The binder covers a largely nonpolar strand edge on a bacterial DUF2190 family protein, together with the loops and charged side chains around it.

The target sequence is: MTNLAITAADVRIVAIWEMMPDGPVNETVAAGVPVREDATTGKYTPGNGSDTTENQIRGIAVNSAVAGETITPMKKGVLDIGDALSSYSYGVPIYLSDTDGTLANTAGSQSVIVGRVIAAWGNTTADKLLLVDL

The starting binder, a 90-residue minibinder, is: GRLPRRIMRDPRARREVERAMRAIMRAIREGRPVDPEDFAVLDRHDIVLAYDPDGDLMFYDQRSGEYIYAEGLSDEQKRRLMREYLRARR

Backbone model:
């Protein structure tokens, strides 16, 4: 299992199909982080693939926030995540990692597919984007 | 389309963003490369280029969720604009 190295400042929306409602974060969430809804507070919080509570991912954060701020997670769409996909072939699935708030190239303990690697629109080079399909 | 209300209320931001968007659109219509600084202006104001659910190209305000459509471009010009944008952000 190799975690994707996502730099929050590199995360940009490329296409929107479905966004989750804007809502407060339970703790600091960086752009690119998979989020779940916390069972106690109802706020967005980082999730992971370690168990059936942590793995209930609702979307990927597209902006960073600290407690007291809000995010609008992407449920379905396309994200540019910088160079984080450069080592992976087009079409490979991207998974929720067992590492908290992280994506990976292989499944964690709970197998959750977040999406897959696709080509940029009109791309004549090997640019790679994350198709999000949660 | 109209700029987001938060930009419209700030005269300095309004001028800067309007100038950048106009320069971007003009460069694409004229078949010239877009100046990366014009994209950087949008980035400083949390505005990105993105496709909406219908596949129409827009400037998207990540703070308010408002759509500003890139009107008056052919499909080929829209694809070129998005390609230049994605490359400038690498």
């Amino acid at each position: 299992m190799t975690n994707l190295a996502i730099t929050a400042a590199d995360v940009r929306i490329v296409a929107i199909w479905e966004m989750m409602p804007d809502g407060p974060v339970n703790e600091t969430v960086a752009a690119g982080v998979p989020v779940r809804e916390d069972a106690t507070t109802g706020k967005y919080t980082p999730g992971n693939g370690s168990d059936t509570t942590e793995n209930q991912i609702r979307g990927i954060a597209v902006n960073s926030a600290v407690a007291g701020e809000t995010i609008t997670p992407m449920k379905k769409g396309v994200l540019d995540i910088g160079d984080a996909l450069s080592s992976y072939s087009y079409g490979v699935p991207i998974y929720l990692s067992d590492t908290d708030g992280t994506l990976a190239n292989t499944a964690g303990s709970q197998s959750v597919i977040v999406g897959r690697v696709i080509a940029a629109w009109g791309n004549t080079t090997a640019d790679k984007l994350l198709l999000v399909d949660l | 389309g109209r700029l987001p209300r938060r930009i419209m209320r700030d005269p300095r931001a309004r001028r800067e963003v309007e100038r950048a968007m106009r320069a971007i659109m003009r460069a694409i219509r004229e078949g010239r490369p877009v100046d990366p600084e014009d994209f950087a202006v949008l980035d400083r104001h949390d505005i990105v280029l993105a496709y909406d659910p219908d596949g129409d190209l827009m400037f998207y305000d990540q703070r308010s969720g408002e759509y500003i459509y890139a009107e008056g471009l052919s499909d080929e010009q829209k694809r070129r604009l998005m390609r230049e944008y994605l490359r400038a952000r690498r």

At the outset, the binder's first strand pairs with the target strand running from Arg12 to Trp17. Its second strand lies against target Ile13 and Ile16, and its C-terminal tail reaches target Arg12 and Asp80. All structures and outcomes here are computed predictions, and none has been measured in a lab. Mutations are always in the binder, and each trial is compared with the running best.

The first trial is Y85W, in the fourth helix, where Tyr85 only grazes target Arg12. The predicted outcome is a large gain of affinity, and this becomes the running best. Trp85 has no stable target contact, but binder Ala50 now meets target Ile16 and binder Leu86 meets target Val14, while Pro53 and Tyr60 lose some packing. The larger ring may act indirectly by settling the helix.

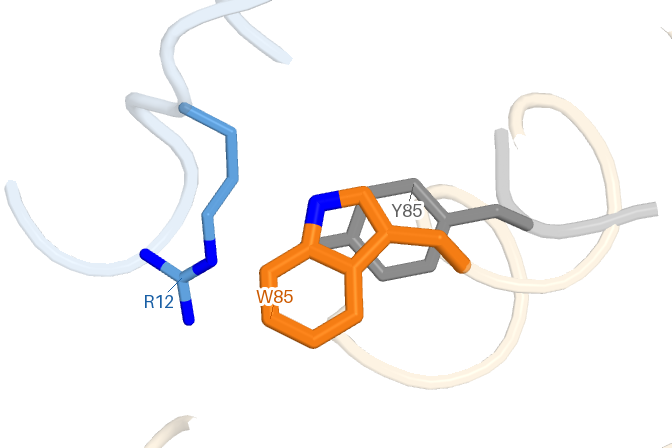
Y85W beside target Arg12, with the old side chain gray, the new one orange and target residues blue. The close-ups each come from a single predicted structure, whose polar contacts are dashed; the description keeps to bonds found in a majority of the models.

Next comes L49Y/P53F. Leu49, in the first strand, brushes target Ile13 and Val14, and Pro53, in the following loop, rests on target Trp17. The model would expect greatly diminished binding. It cannot place the variant reliably, so there are no new contacts to read. Either ring might crowd the paired strands or disturb the binder's fold.

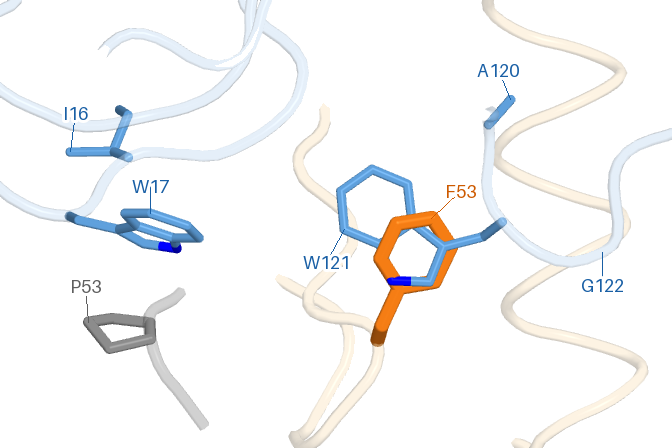
P53F laid onto the earlier pose, with target Ile16, Trp17 and Trp121.

D52L/R89K changes Asp52, which lightly touches target Ile16 and Trp17, and tail residue Arg89, which lies against target Arg12 and makes a backbone hydrogen bond with it despite their like charges. The pair is predicted to hurt binding. Lys89 gains a salt bridge to target Asp80 and a hydrogen bond to the backbone of target Asp10, while Leu52 only skims Ile16. Binder Ala50 and Met58 lose Ile16 and Leu86 loses Val14, which may outweigh the gains.

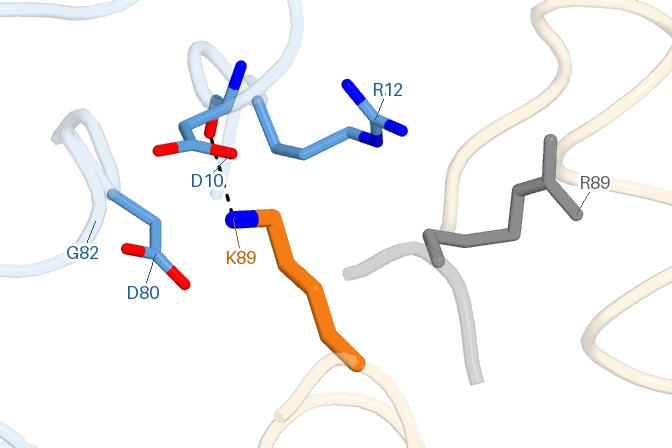
R89K with target Asp10, Arg12 and Asp80.

R89H/R90D replaces both tail arginines: Arg89, against target Arg12, and Arg90, which forms salt bridges with target Asp80 and Asp83. The prediction is a large loss of affinity. His89 still leans on Arg12 without the hydrogen bond, and Asp90 finds no lasting partner. Putting a negative charge near an acidic patch is a plausible cause, though His89 may contribute.

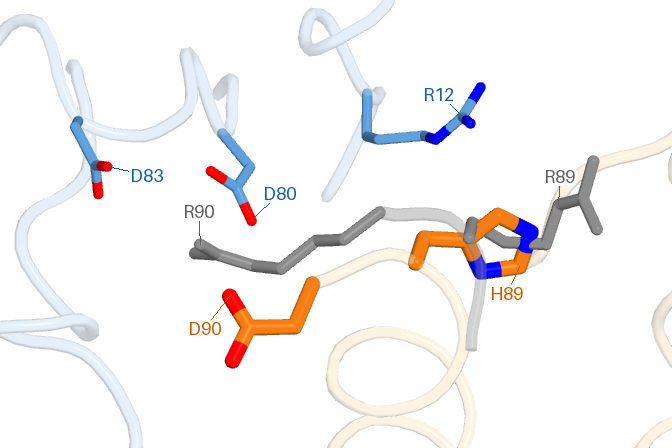
R89H/R90D with target Arg12, Asp80 and Asp83.

Y51M/P53Y alters the strand pairing and the loop beyond it. Tyr51 makes backbone hydrogen bonds with target Val14 and Ile16 and covers Ala15 and Trp121, while Pro53 touches Trp17. The model would expect essentially unaltered binding, so the running best stays. The pose shifts: Met51 keeps the backbone bonds and Trp121 but gives up Ala15, and Tyr53 keeps Trp17 and adds a backbone bond with Ile16. Gains and losses may cancel.

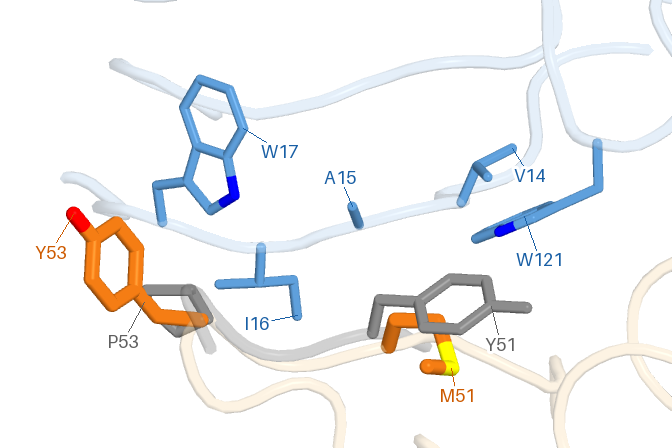
Y51M/P53Y with target Val14, Ala15, Ile16, Trp17 and Trp121.

In Y60F/R90G, the second strand's Tyr60 starts against target Ile16, and Arg90 starts paired with target Asp80 and Asp83. These mutations are predicted to hurt binding badly. Phe60 spreads over target Ile13, Ile16 and Met19, but Gly90 has no side chain to form salt bridges. Their loss is a likely cause, as with R89H/R90D, although the missing tyrosine hydroxyl could also matter.

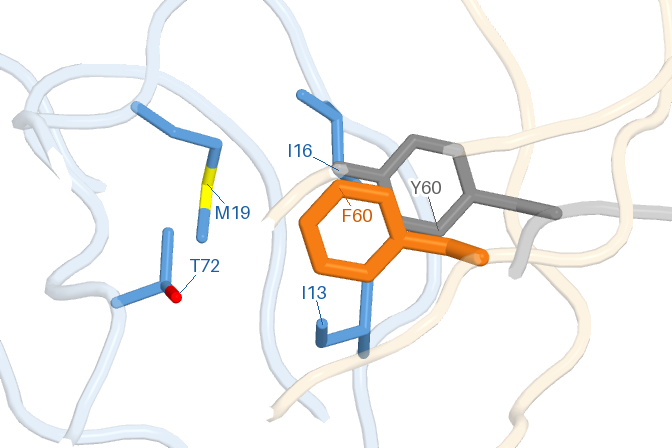
Y60F with target Ile13, Ile16, Met19 and Thr72.

Y51G/R89H removes the ring lying over target Ala15 and Trp121 and replaces the arginine beside target Arg12. The computed outcome is a large loss of affinity, with no dependable pose. Glycine can still make backbone hydrogen bonds, but it offers no packing and tends to destabilize strands. His89 also appeared in an earlier losing pair, so the blame cannot be assigned.

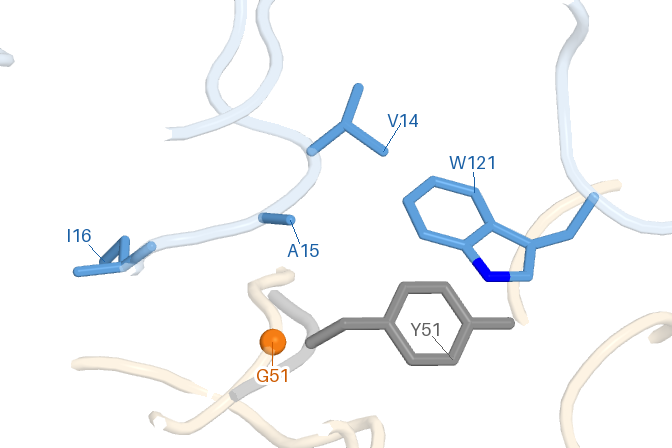
Y51G laid onto the earlier pose, with target Val14, Ala15, Ile16 and Trp121.

V48A/L86Q changes first-strand Val48, which has no regular target contact, and fourth-helix Leu86, which sits against target Val14. The model would expect improved binding, and both mutations join the running best. Ala48 remains out of contact, and Gln86 lightly touches target Ile13, Val14 and Asp80. Binder Ala50 and Tyr60 gain Ile13, and Pro53 regains Ile16. The strands may seat better, and glutamine may suit a border between nonpolar and acidic surface.

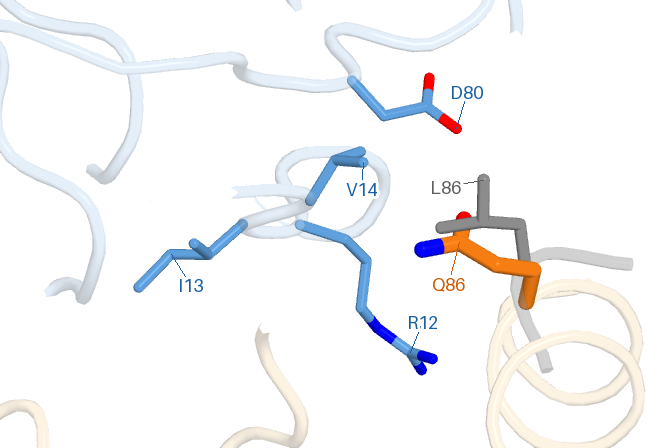
L86Q with target Arg12, Ile13, Val14 and Asp80.

Y60K acts on a tyrosine that now covers target Ile13, Ile16 and Met19 and hydrogen-bonds to target Thr72. This mutation is predicted to hurt binding severely, and the model finds no convincing placement. Lysine probably fails because it trades a broad ring for a flexible, charged chain on a nonpolar patch.

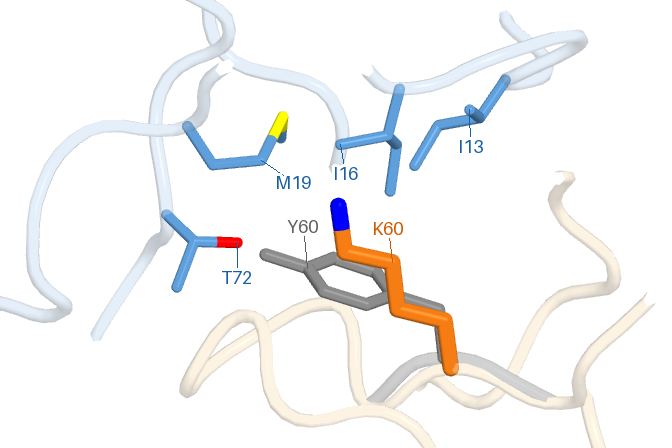
Y60K laid onto the earlier pose, with target Ile13, Ile16, Met19 and Thr72.

D46S/R63F changes two loop residues. Asp46 grazes target Asn63, while binder Arg63 lies along target Glu69 and makes a backbone hydrogen bond with Thr70. The predicted outcome is a large loss of affinity. Ser46 loses touch with the target. Phe63 keeps both partners and adds a backbone bond with target Thr72, but binder Gln62 loses its backbone pairing there. That loss, or the missing positive charge beside Glu69, could be responsible.

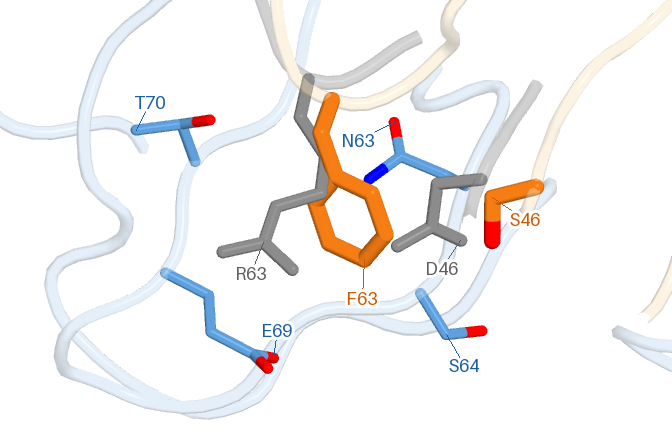
D46S/R63F with target Asn63, Ser64, Glu69 and Thr70.

Y60W puts a larger ring in place of the tyrosine spanning target Ile13, Ile16, Met19 and Thr72. The model would expect much weaker binding. Trp60 keeps Ile16 and Met19 but loses Ile13 and the hydrogen bond to Thr72. Binder Gln62 also loses its pairing with Thr72, and Pro53 leaves Ile16. Aromatic character alone seems insufficient here, with tyrosine's shape and hydroxyl both likely to count.

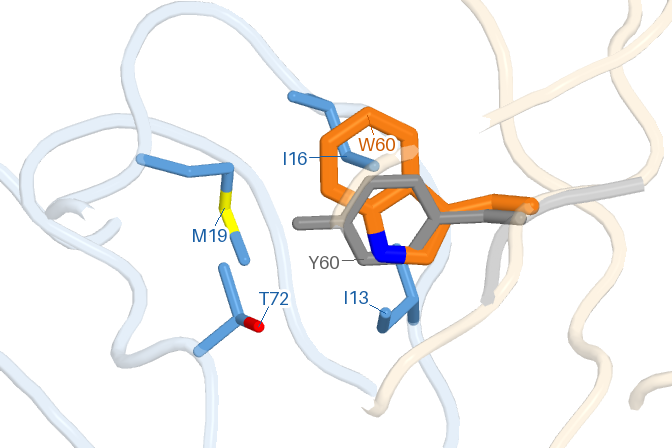
Y60W with target Ile13, Ile16, Met19 and Thr72.

A50R replaces the first-strand alanine nestled against target Ile13 and Ile16. It is predicted to hurt binding greatly, and no trustworthy pose emerges. A long, charged side chain probably finds neither room nor a partner between these isoleucines, and may pry the paired strands apart.

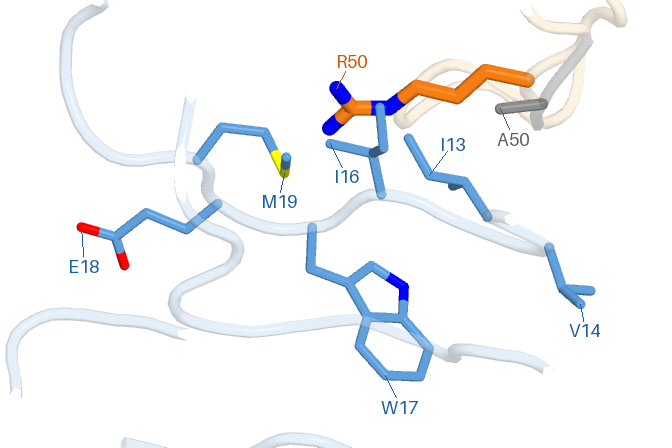
A50R laid onto the earlier pose, with target Ile13, Val14, Ile16 and Met19.

H45R/Y51F changes third-helix His45, which has no consistent target contact, and Tyr51, which pairs with the target strand and at this stage covers only Ala15. The prediction is a gain of affinity, and both mutations are carried forward. Arg45 stays clear of the target. Phe51 keeps the backbone bonds and reaches target Trp121 as well as Ala15, while binder Gln86 gains a hydrogen bond to target Asp80 and Pro53 leaves Ile16. A fully nonpolar ring may suit this spot, though Arg45 could help indirectly.

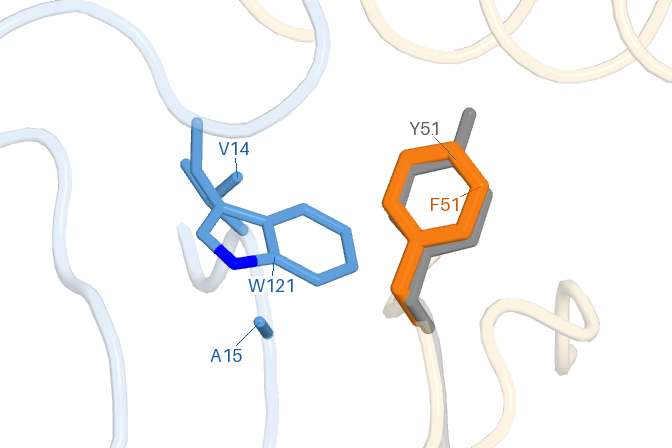
Y51F with target Val14, Ala15 and Trp121.

F51R/P53R puts arginines in place of the ring on target Ala15 and Trp121 and the proline on target Trp17. The model would expect diminished binding. Arg51 preserves the strand pairing and Ala15 contact but loses Trp121, and binder Arg89 slips off target Asp10. Arg53 stays on Trp17 and hydrogen-bonds to its backbone, apparently too little to make up for the lost packing.

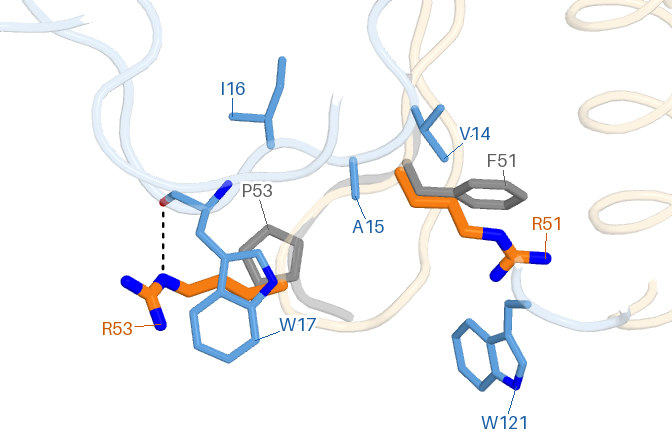
F51R/P53R with target Val14, Ala15, Ile16, Trp17 and Trp121.

M82L/R83Y lies in the binder's fourth helix, where Met82 presses on target Val14 and Arg83 skims target Thr125. The pair is predicted to hurt binding. Leu82 keeps Val14, Tyr83 makes no persistent contact, and binder Arg90 gains a salt bridge to target Asp127. These contacts do not explain the decline.

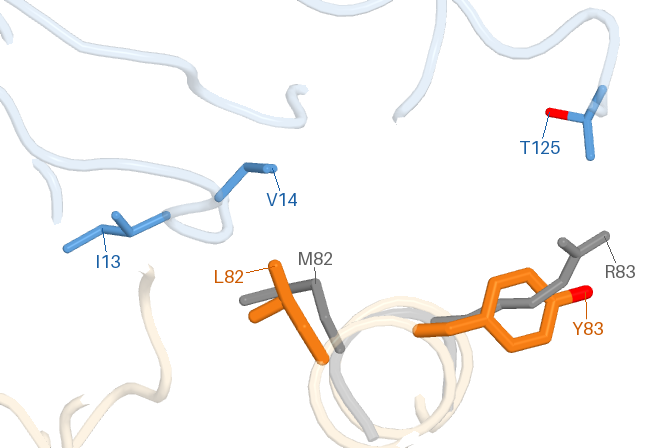
M82L/R83Y with target Ile13, Val14 and Thr125.

F51H/R63L replaces the phenylalanine on target Ala15 and Trp121 and the loop arginine, which now forms a salt bridge with target Glu69 alongside its backbone bond with Thr70. The predicted outcome is a large loss of affinity, and the model cannot settle on a pose. Histidine is smaller and more polar than phenylalanine, and leucine cannot pair with glutamate, so separate parts of the interface may weaken together.

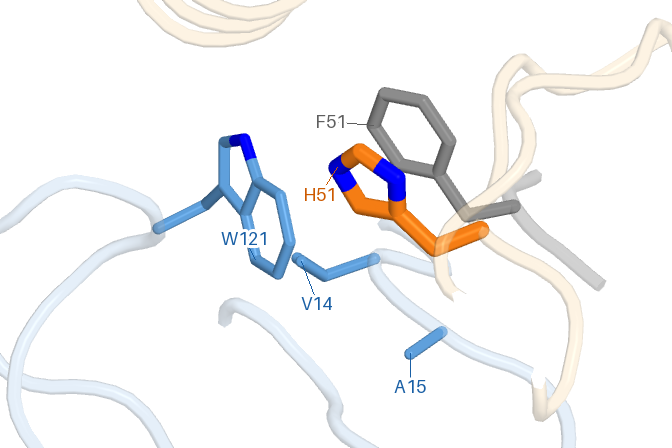
F51H laid onto the earlier pose, with target Val14, Ala15 and Trp121.

A50V/D52G changes first-strand Ala50, against target Ile13 and Ile16, and Asp52, which lightly touches target Ile16 and Trp121. The model would expect sharply diminished binding. Val50 keeps both isoleucines and Gly52 grazes Ile16, but binder Tyr60 and Gln62 lose hydrogen bonds to target Thr72, and binder Arg63 loses its packing against Glu69. Valine's bulk may displace the second strand and its loop, or glycine may loosen the sheet.

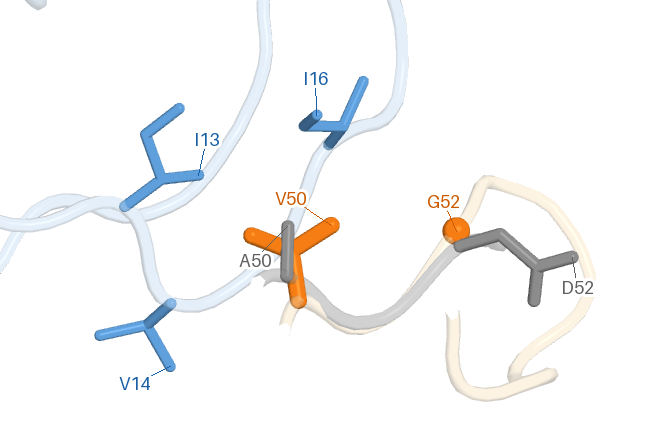
A50V/D52G with target Ile13, Val14 and Ile16.

The overall best design carries H45R/V48A/Y51F/Y85W/L86Q. It has a confidently modelled interface and is predicted to bind far better than the start.

Its sequence is: GRLPRRIMRDPRARREVERAMRAIMRAIREGRPVDPEDFAVLDRRDIALAFDPDGDLMFYDQRSGEYIYAEGLSDEQKRRLMREWQRARR

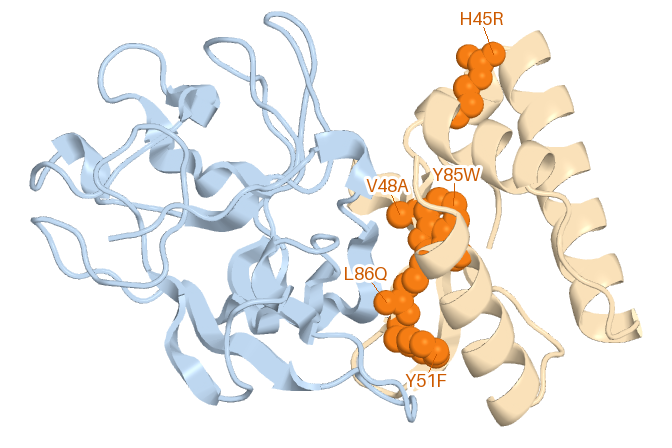
The final complex, with the target pale blue, the binder pale orange and the side chains that differ from the start as orange spheres.

The predictions favor a binder strand that pairs with the backbone of target Val14 and Ile16, with closely fitted side chains on both faces. Binder position 50 appears to need a small residue such as alanine against target Ile13 and Ile16. Position 51 does best with a sizeable nonpolar group over target Ala15 and Trp121: phenylalanine is in the best design, and methionine is tolerated alongside P53Y. Position 60 favors tyrosine, which covers target Ile13, Ile16 and Met19 while hydrogen-bonding to Thr72.

Around this core, the favored design has binder Gln62 paired with the backbone of target Thr72, Arg63 with target Glu69, Asp43 with target Arg12, and Pro53 on target Trp17. In the fourth helix, Met82 and Gln86 cover target Val14, Gln86 bonds to Asp80, and Trp85 ends up against Arg12. The tail arginines look worth keeping, although they are changed only in paired mutations and Arg90 has no firm contact in the final model.

The predictions argue most directly against arginine at binder position 50 and lysine or tryptophan at 60. Paired mutations also caution against glycine, histidine or arginine at 51, replacing Asp52, and removing the positive charge at 63 or 90. A new polar contact at the rim is not expected to pay for disturbed packing along the target strand.